# Fitting a nanobody to an acidic face of a DUF7344 protein

How does a binder grip a surface crowded with carboxylates, which are costly to strip of water? The target, a DUF7344 domain-containing protein from Natrinema, poses this problem. Its site mixes the acids E24, D25, D27, E101 and E104 with the more hydrophobic Y18, Y21 and M42.

Target sequence: MVSVGRVLELLAEQRRRYALYCLEDRDDPLSVAELAAAVARMEQTDGEISADRRNRIELSLKHTHLPMVEQTSFVEYDSTASTVRLTDKPPAFEELLTVAETLEEPA

Starting nanobody: QVQLVETGGGLVQPGGSLRLSCTASGFKSSLNIMTWYRQAPGKQRELVAVIYRSGSSTNYTDSVRGRFTISRDNTKNMVYLQMNSLKPEDTAVYYCNVITGDSWGQGTQVTVSS

Backbone model:
């Protein structure tokens, strides 16, 4: 059982929320590079996204955010294959993500 | 496999309006975070608008904010872009996609000129 406090900690960081939203759209594993590209698109709606920015997002996902999310068992992160997918999450967590999406402010 | 078909483009005068439609098929889910992009000649494809799964949350690039409205009808699995107060700089091929998508449809041409 994952505590409410742990769940809220995961959702406190915008990049983690964006990653979770993108994974919720998929039934199949997504490469971390593809996830980084999608997160970059969500973080910056104006202007072009540089390769350096995409790479920094990818590194932060690999080394910080995905390991944290994996600790809750809501995702399966295969660090060898560099892929990630959303597991069968509790309905309450899905509802929380939906509310978080509703509260996201325009960039 | 996902297939995206964009329609509704055309030639309009500055200040005019167009409504673009995106028909999406091949999704296992009818609810995805959807996007509109555009690509002007000689330029990179740029994100124009994002709509979240519920349709209650949206975001826009600054150059179109207040003029364009993204919307969706999840019962029909369709996404729309209402473009008002069109300017010559809005001339581009417009594409829809899912937020995680790396495959593109043919797009629909929007041309704004007098």
């Amino acid at each position: 059982m994952v505590s409410v406090g742990r769940v809220l900690e995961l959702l406190a960081e915008q990049r983690r929320r964006y990653a979770l939203y993108c994974l919720e759209d998929r039934d199949d594993p997504l490469s971390v590079a593809e996830l980084a590209a999608a997160v970059a698109r969500m973080e910056q709606t104006d202007g072009e996204i540089s390769a350096d920015r995409r790479n920094r997002i990818e590194l932060s996902l690999k080394h910080t955010h995905l390991p944290m999310v994996e600790q809750t068992s809501f995702v399966e992160y295969d660090s060898t294959a560099s892929t990630v997918r959303l597991t069968d999450k509790p309905p309450a967590f899905e509802e929380l993500l939906t509310v978080a999406e509703t509260l996201e402010e325009p960039a | 496999q996902v297939q995206l078909v964009e329609t509704g483009g055309g030639l309009v005068q500055p200040g005019g309006s167009l409504r673009l439609s995106c028909t999406a098929s091949g999704f296992k889910s009818s609810l995805n975070i959807m996007t509109w992009y555009r690509q002007a000649p000689g330029k990179q494809r740029e994100l124009v608008a994002v709509i979240y799964r519920s349709g209650s949350s949206t975001n826009y690039t600054d150059s179109v904010r207040g003029r364009f409205t993204i919307s969706r009808d999840n019962t029909k699995n369709m996404v729309y872009l209402q473009m008002n107060s069109l300017k010559p700089e809005d001339t581009a091929v417009y594409y829809c996609n899912v937020i995680t998508g790396d495959s593109w449809g043919q797009g629909t041409q929007v041309t704004v000129s007098s």

Numbering runs sequentially along each chain, without an antibody scheme. All structures and binding outcomes here are computer predictions, not measurements. Every mutation is in the binder, and each mutant is compared with the template, the best design so far.

## CDR2 and its neighbours across the target helices

Q: What happens when R53L in CDR2 is combined with I99T in CDR3?

A: Predicted binding is greatly reduced. In the template, R53 forms salt bridges with target E24, D25 and E101, while I99 rests against target C22 and M42. Leucine removes the charge and threonine offers less hydrophobic surface. Either could matter, but the mutant cannot be placed reliably, so its contacts are unknown.

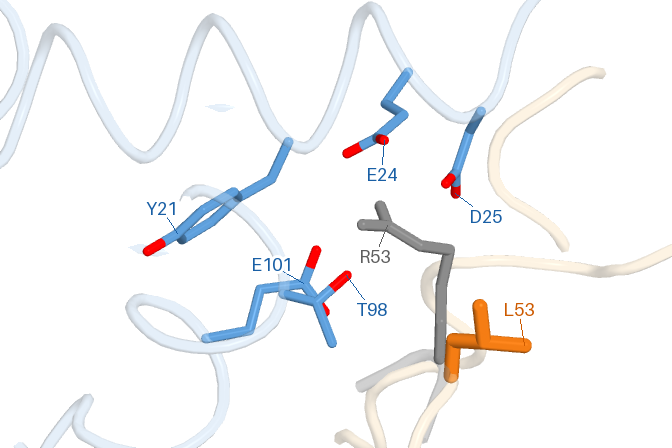
R53L laid onto the template's pose near target E24, D25 and E101, with the old side chain gray, the new one orange and target residues blue. Here and below, any dashes link polar atoms that lie close in one sampled model; the text goes by what most predictions agree on, which may be fewer bonds.

Q: How do Y52F and S57K, both in CDR2, fare?

A: Predicted binding is greatly improved, and this mutant becomes the template. F52 keeps the ring's contacts with target Y21, M42 and E101 and adds Y18. K57 lies against target E105, whereas serine hydrogen-bonds to the E101 backbone. Shedding a hydroxyl may suit the ring's hydrophobic surroundings, though the two mutations are not separated.

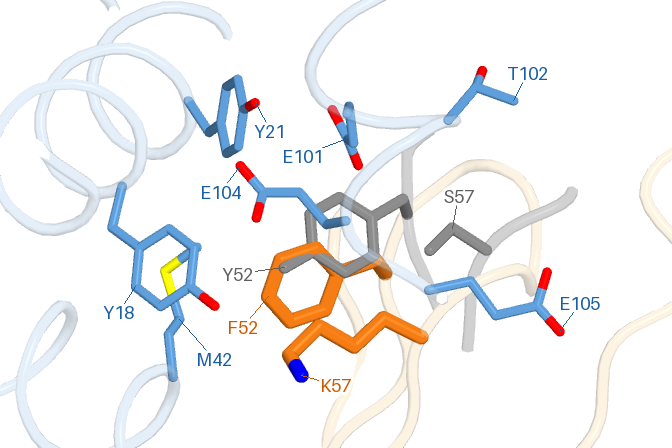
Y52F and S57K beside target Y18, Y21, M42, E101 and E105.

Q: What if CDR1 gains an arginine through N32R while CDR2 loses one through R53D?

A: The result is sharply reduced predicted binding. D53 loses the salt bridges to target D25 and E101, and R32 only grazes target D25, against which asparagine sits. An aspartate among these acids probably meets repulsion.

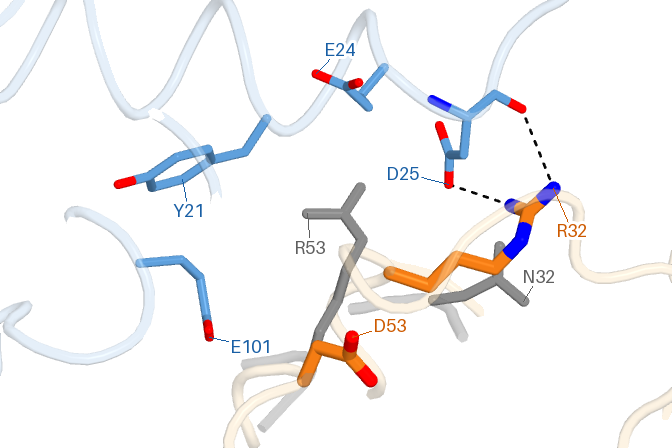
R53D and N32R near target E24, D25 and E101.

Q: What do S54G and N59R do in CDR2?

A: They reduce predicted binding. N59 hydrogen-bonds to the backbone of target M42, whereas R59 bonds to target Y18 and the E105 backbone. G54 gives up serine's faint contact with target E101 and T102. These contacts do not clearly explain the loss.

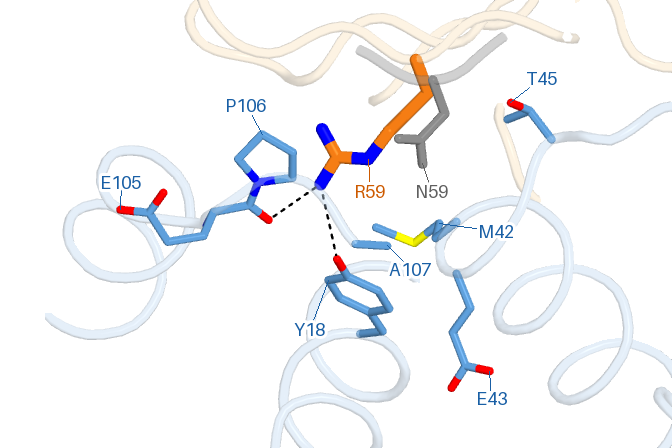
N59R among target Y18, M42, T45, E105 and P106.

## The CDR1 edge and the aromatic centre

Q: What comes of K28E in CDR1 with I99L in CDR3?

A: Predicted binding is reduced. K28 forms a salt bridge with target D27, and E28 puts a like charge there instead. L99 still covers target A38, R41 and M42 and adds C22, but its backbone no longer bonds to R41. Both charge repulsion and altered branching could contribute.

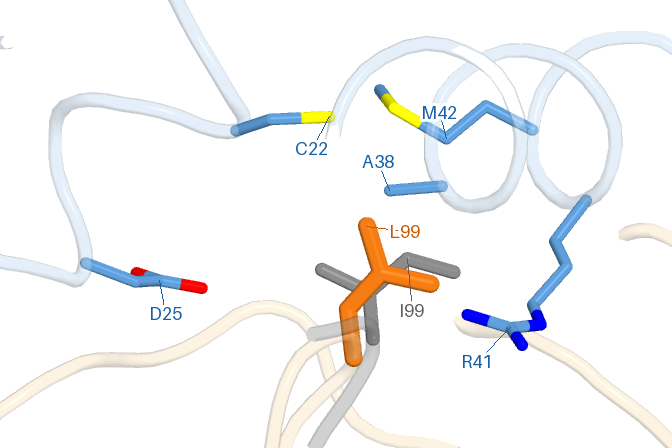
I99L beside target C22, A38, R41 and M42.

Q: And K28Y, paired with S56G in CDR2?

A: This also reduces predicted binding. Y28 makes no lasting contact, so the salt bridge to target D27 disappears. G56 loses serine's hydrogen bond to the target E101 backbone and merely brushes P106. Either lost polar interaction could account for the result.

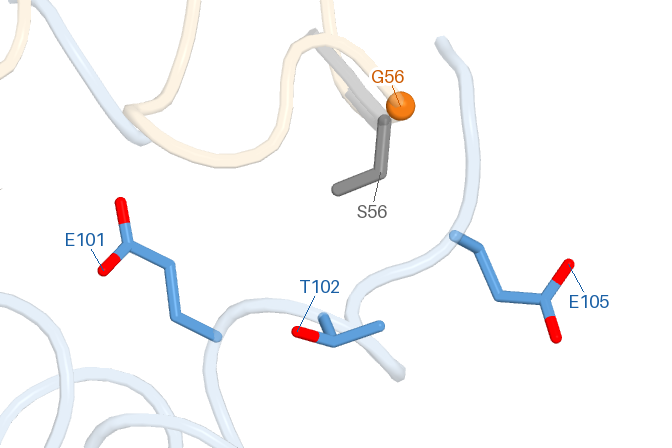
S56G near target E101, T102 and E105.

Q: How does N32R behave alongside S54N?

A: Predicted binding is reduced. R32 gains salt bridges with target E24 and E101, and the N54 backbone bonds to E101. However, the binder shifts: its F52 leaves target Y18, and its R53 loses bonds to target Y21 and D25. The new contacts seem to come at the expense of established ones.

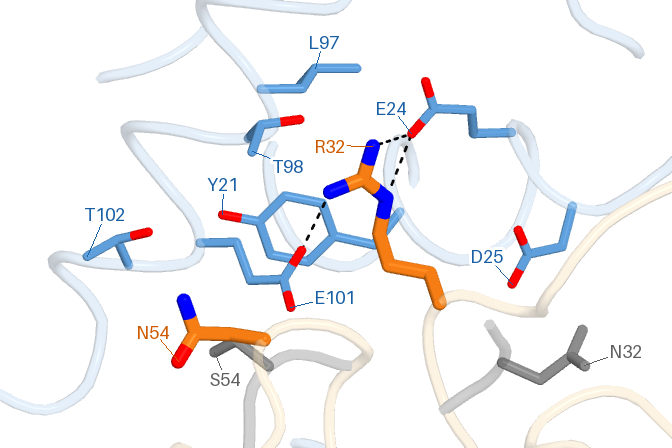
N32R and S54N with target Y21, E24, D25 and E101.

Q: What if N32Y adds a ring while F52L removes one?

A: The mutant shows reduced predicted binding. Y32 touches target D25 just as asparagine does. L52 contacts target E101 and E104 but no longer Y18, Y21 or M42, suggesting that leucine lacks the reach or flat face to cover this hydrophobic patch.

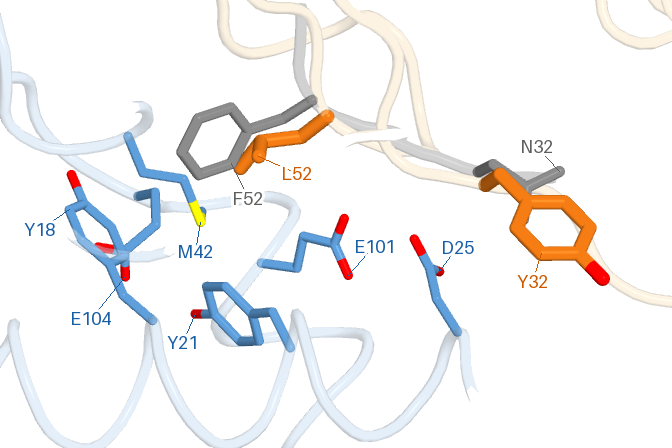
F52L and N32Y near target Y18, Y21, D25 and M42.

Q: What about a larger ring, F52W, together with T100R in CDR3?

A: Predicted binding is strongly reduced. W52 retains target Y18, Y21 and M42. Where T100 touches target C22, R100 forms a salt bridge with target D28 and hydrogen-bonds to the surrounding backbone, but nears the positive target R26. Binder R53 also loses its bonds to target Y21 and D25. The added bulk or the like charges may outweigh the gains.

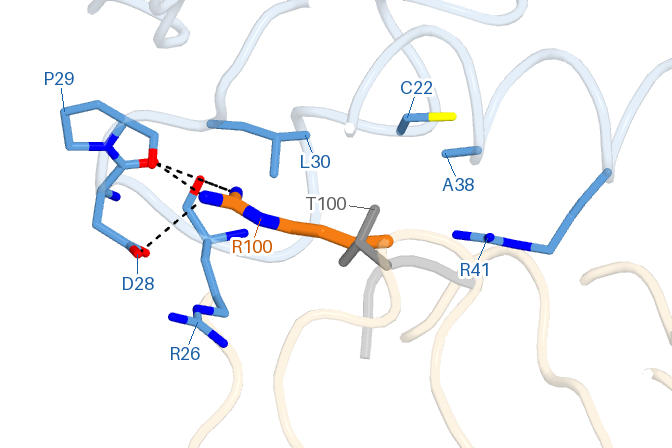
T100R beside target C22, R26, D28, P29 and L30.

## CDR2 and the target's C-terminal segment

Q: What follows from the adjacent mutations S56H and K57S?

A: Predicted binding is improved, making this the template. H56 trades a hydrogen bond to the target E101 backbone for contact with T102. The restored S57 gives up lysine's contact with target E105 and bonds to the backbone of E101 and E104, while binder F52 and N59 now reach target P106. A small hydroxyl side chain may let the loop settle closer, although H56 could contribute too.

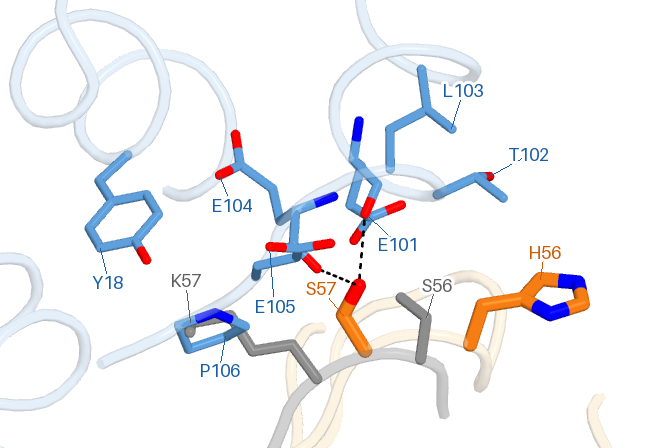
K57S and S56H along target E101, T102, E104, E105 and P106.

Q: How does this template respond to R53E and S57L?

A: Its predicted binding is greatly reduced. E53 keeps a backbone hydrogen bond to target E101 but loses arginine's salt bridge with E24. L57 lies along target E104 to P106 without serine's hydrogen bonds. Both the reversed charge and the missing hydroxyl are plausible costs.

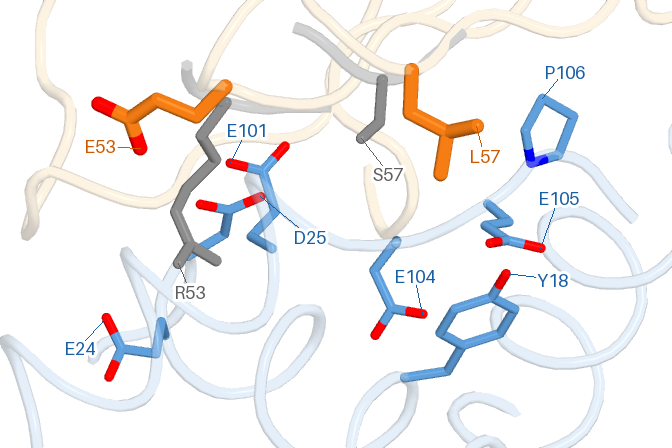
S57L and R53E near target E24, E101, E104 and P106.

Q: What is the effect of N32G with R53K?

A: Predicted binding is essentially unchanged, and the template stays. G32 loses contact with target D25, while K53 forms a salt bridge with D25 in place of arginine's with E24. This suggests that a positive charge at binder position 53 matters more than which acid it meets.

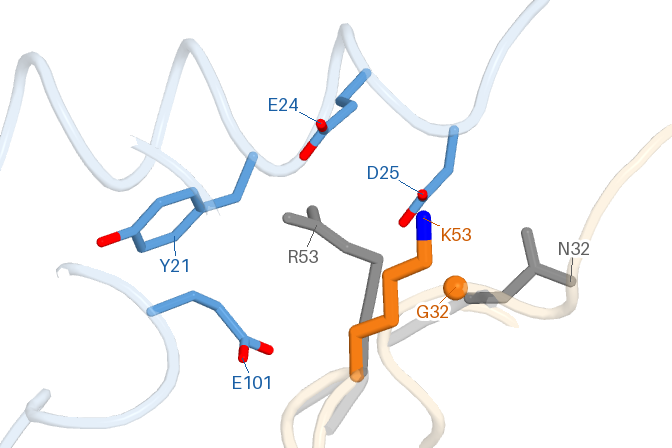
R53K and N32G beside target E24, D25 and E101.

Q: What if histidine moves one place along, through H56Q and S57H?

A: The move reduces predicted binding. Q56 only skims target T102. H57 bonds to target Y18 and the E105 backbone, replacing serine's bonds to E101 and E104, and binder F52 and N59 lose target P106. As with lysine and leucine, a larger residue at 57 appears to disturb its neighbours' fit.

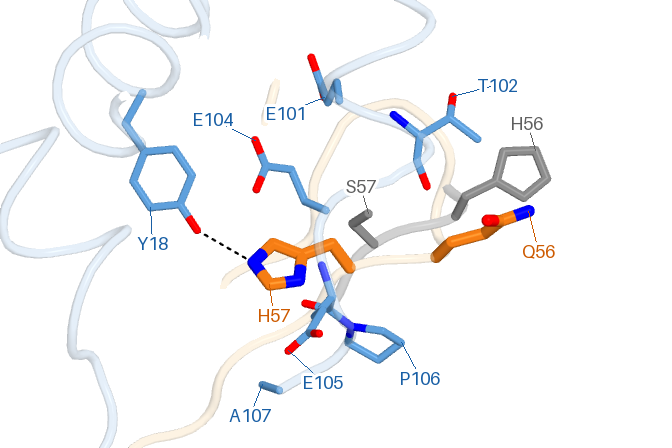
S57H and H56Q with target Y18, T102, E104, E105 and P106.

## Around target M42 and the nearby acids

Q: How do two hydrophobic replacements, N32L and N59M, perform?

A: Predicted binding is greatly reduced. L32 keeps the contact with target D25. M59 reaches target Y18 and M42 but loses asparagine's hydrogen bond to T45 and contact with P106, while binder I99 leaves target A38. These losses may matter, but hardly explain so large a drop.

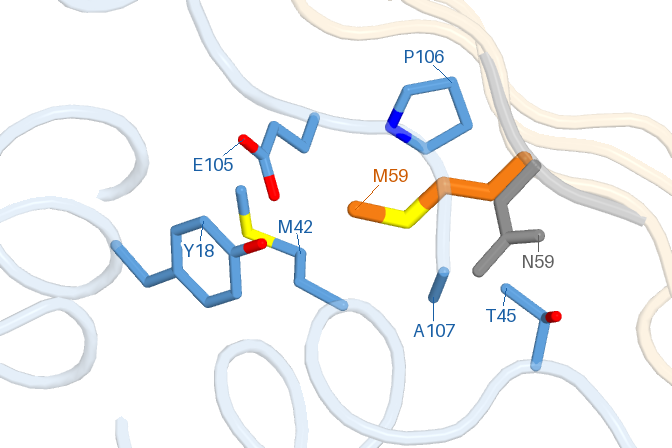
N59M among target Y18, M42, T45 and P106.

Q: What if N32L is paired with I99G instead?

A: Again predicted binding is heavily reduced. G99 bonds to the backbone of target A38 but has no side chain to cover A38 and M42. The binder repositions, bringing its L32 onto target Y21, M42 and E101, while its I33 leaves Y21 and its F52 leaves Y18. Removing isoleucine may take away a support for the original pose.

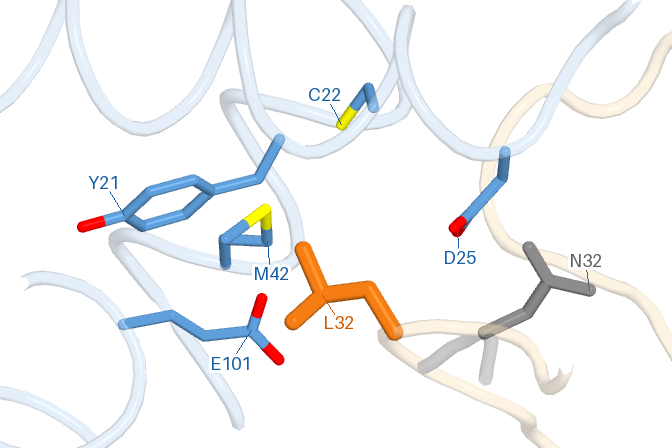
N32L near target Y21, D25, M42 and E101, with the template laid onto the mutant's pose.

Q: What do F52R and R53K do against this acidic target?

A: They greatly reduce predicted binding. R52 touches target E101 and E104 but abandons Y18, Y21, M42 and P106, and K53 forms no salt bridge here. Since R53K is tolerated alongside N32G, the lost ring is the likelier cause.

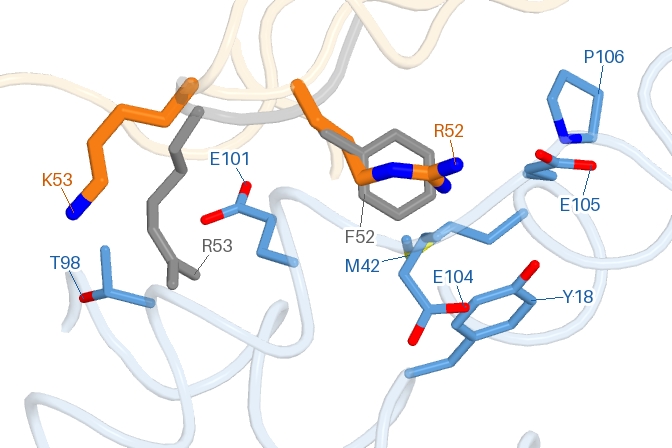
F52R and R53K near target Y18, M42, E101, E104 and P106.

Q: What results from L31D in CDR1 with R53T?

A: Predicted binding is reduced. L31 scarcely meets target D25, whereas D31 sits near the like charge of target D27. T53 hydrogen-bonds to target D25 and the E24 backbone but cannot form a salt bridge. The pose shifts, and binder framework residues Y37 and L47 lose contacts with target R41. A poorer charge match may underlie this.

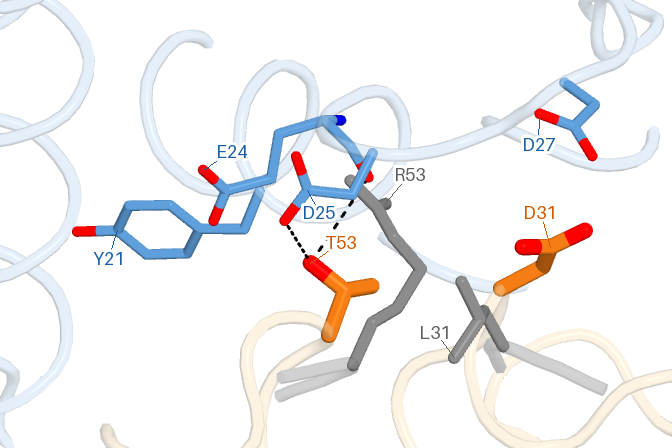
R53T and L31D near target E24, D25 and D27, with the template laid onto the mutant's pose.

## The whole interface

The best design carries Y52F and S56H, with position 57 back to serine. Its predicted binding is greatly improved over the start, and its interface is modelled with confidence.

Final sequence: QVQLVETGGGLVQPGGSLRLSCTASGFKSSLNIMTWYRQAPGKQRELVAVIFRSGHSTNYTDSVRGRFTISRDNTKNMVYLQMNSLKPEDTAVYYCNVITGDSWGQGTQVTVSS

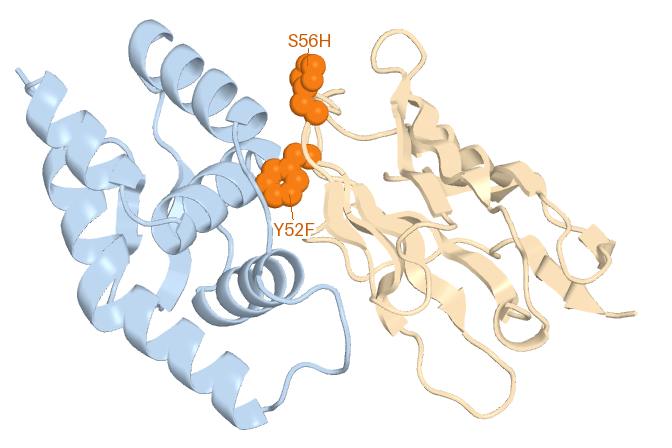
The final complex, with the target pale blue, the binder pale orange and the side chains of Y52F and S56H as orange spheres.

The predictions favor a hydrophobic centre flanked by positive charge, though paired mutations make each assignment an inference. On the binder, that means phenylalanine at 52 over target Y18, Y21 and M42, and isoleucine at 99 against target A38 and M42. Arginine, or perhaps lysine, at binder position 53 meets target E24 or D25, and lysine at 28 meets target D27. In CDR2, the predictions also favor histidine at 56 against target T102, a small serine at 57 bonding to the target backbone, and asparagine at 59 bonding to target T45.

They disfavor acids at binder positions 28, 31 and 53, a neutral residue at 53, leucine, arginine or tryptophan at 52, and larger side chains at 57 or 59. Above all, they argue against gaining new contacts at the cost of those made by binder F52 and R53.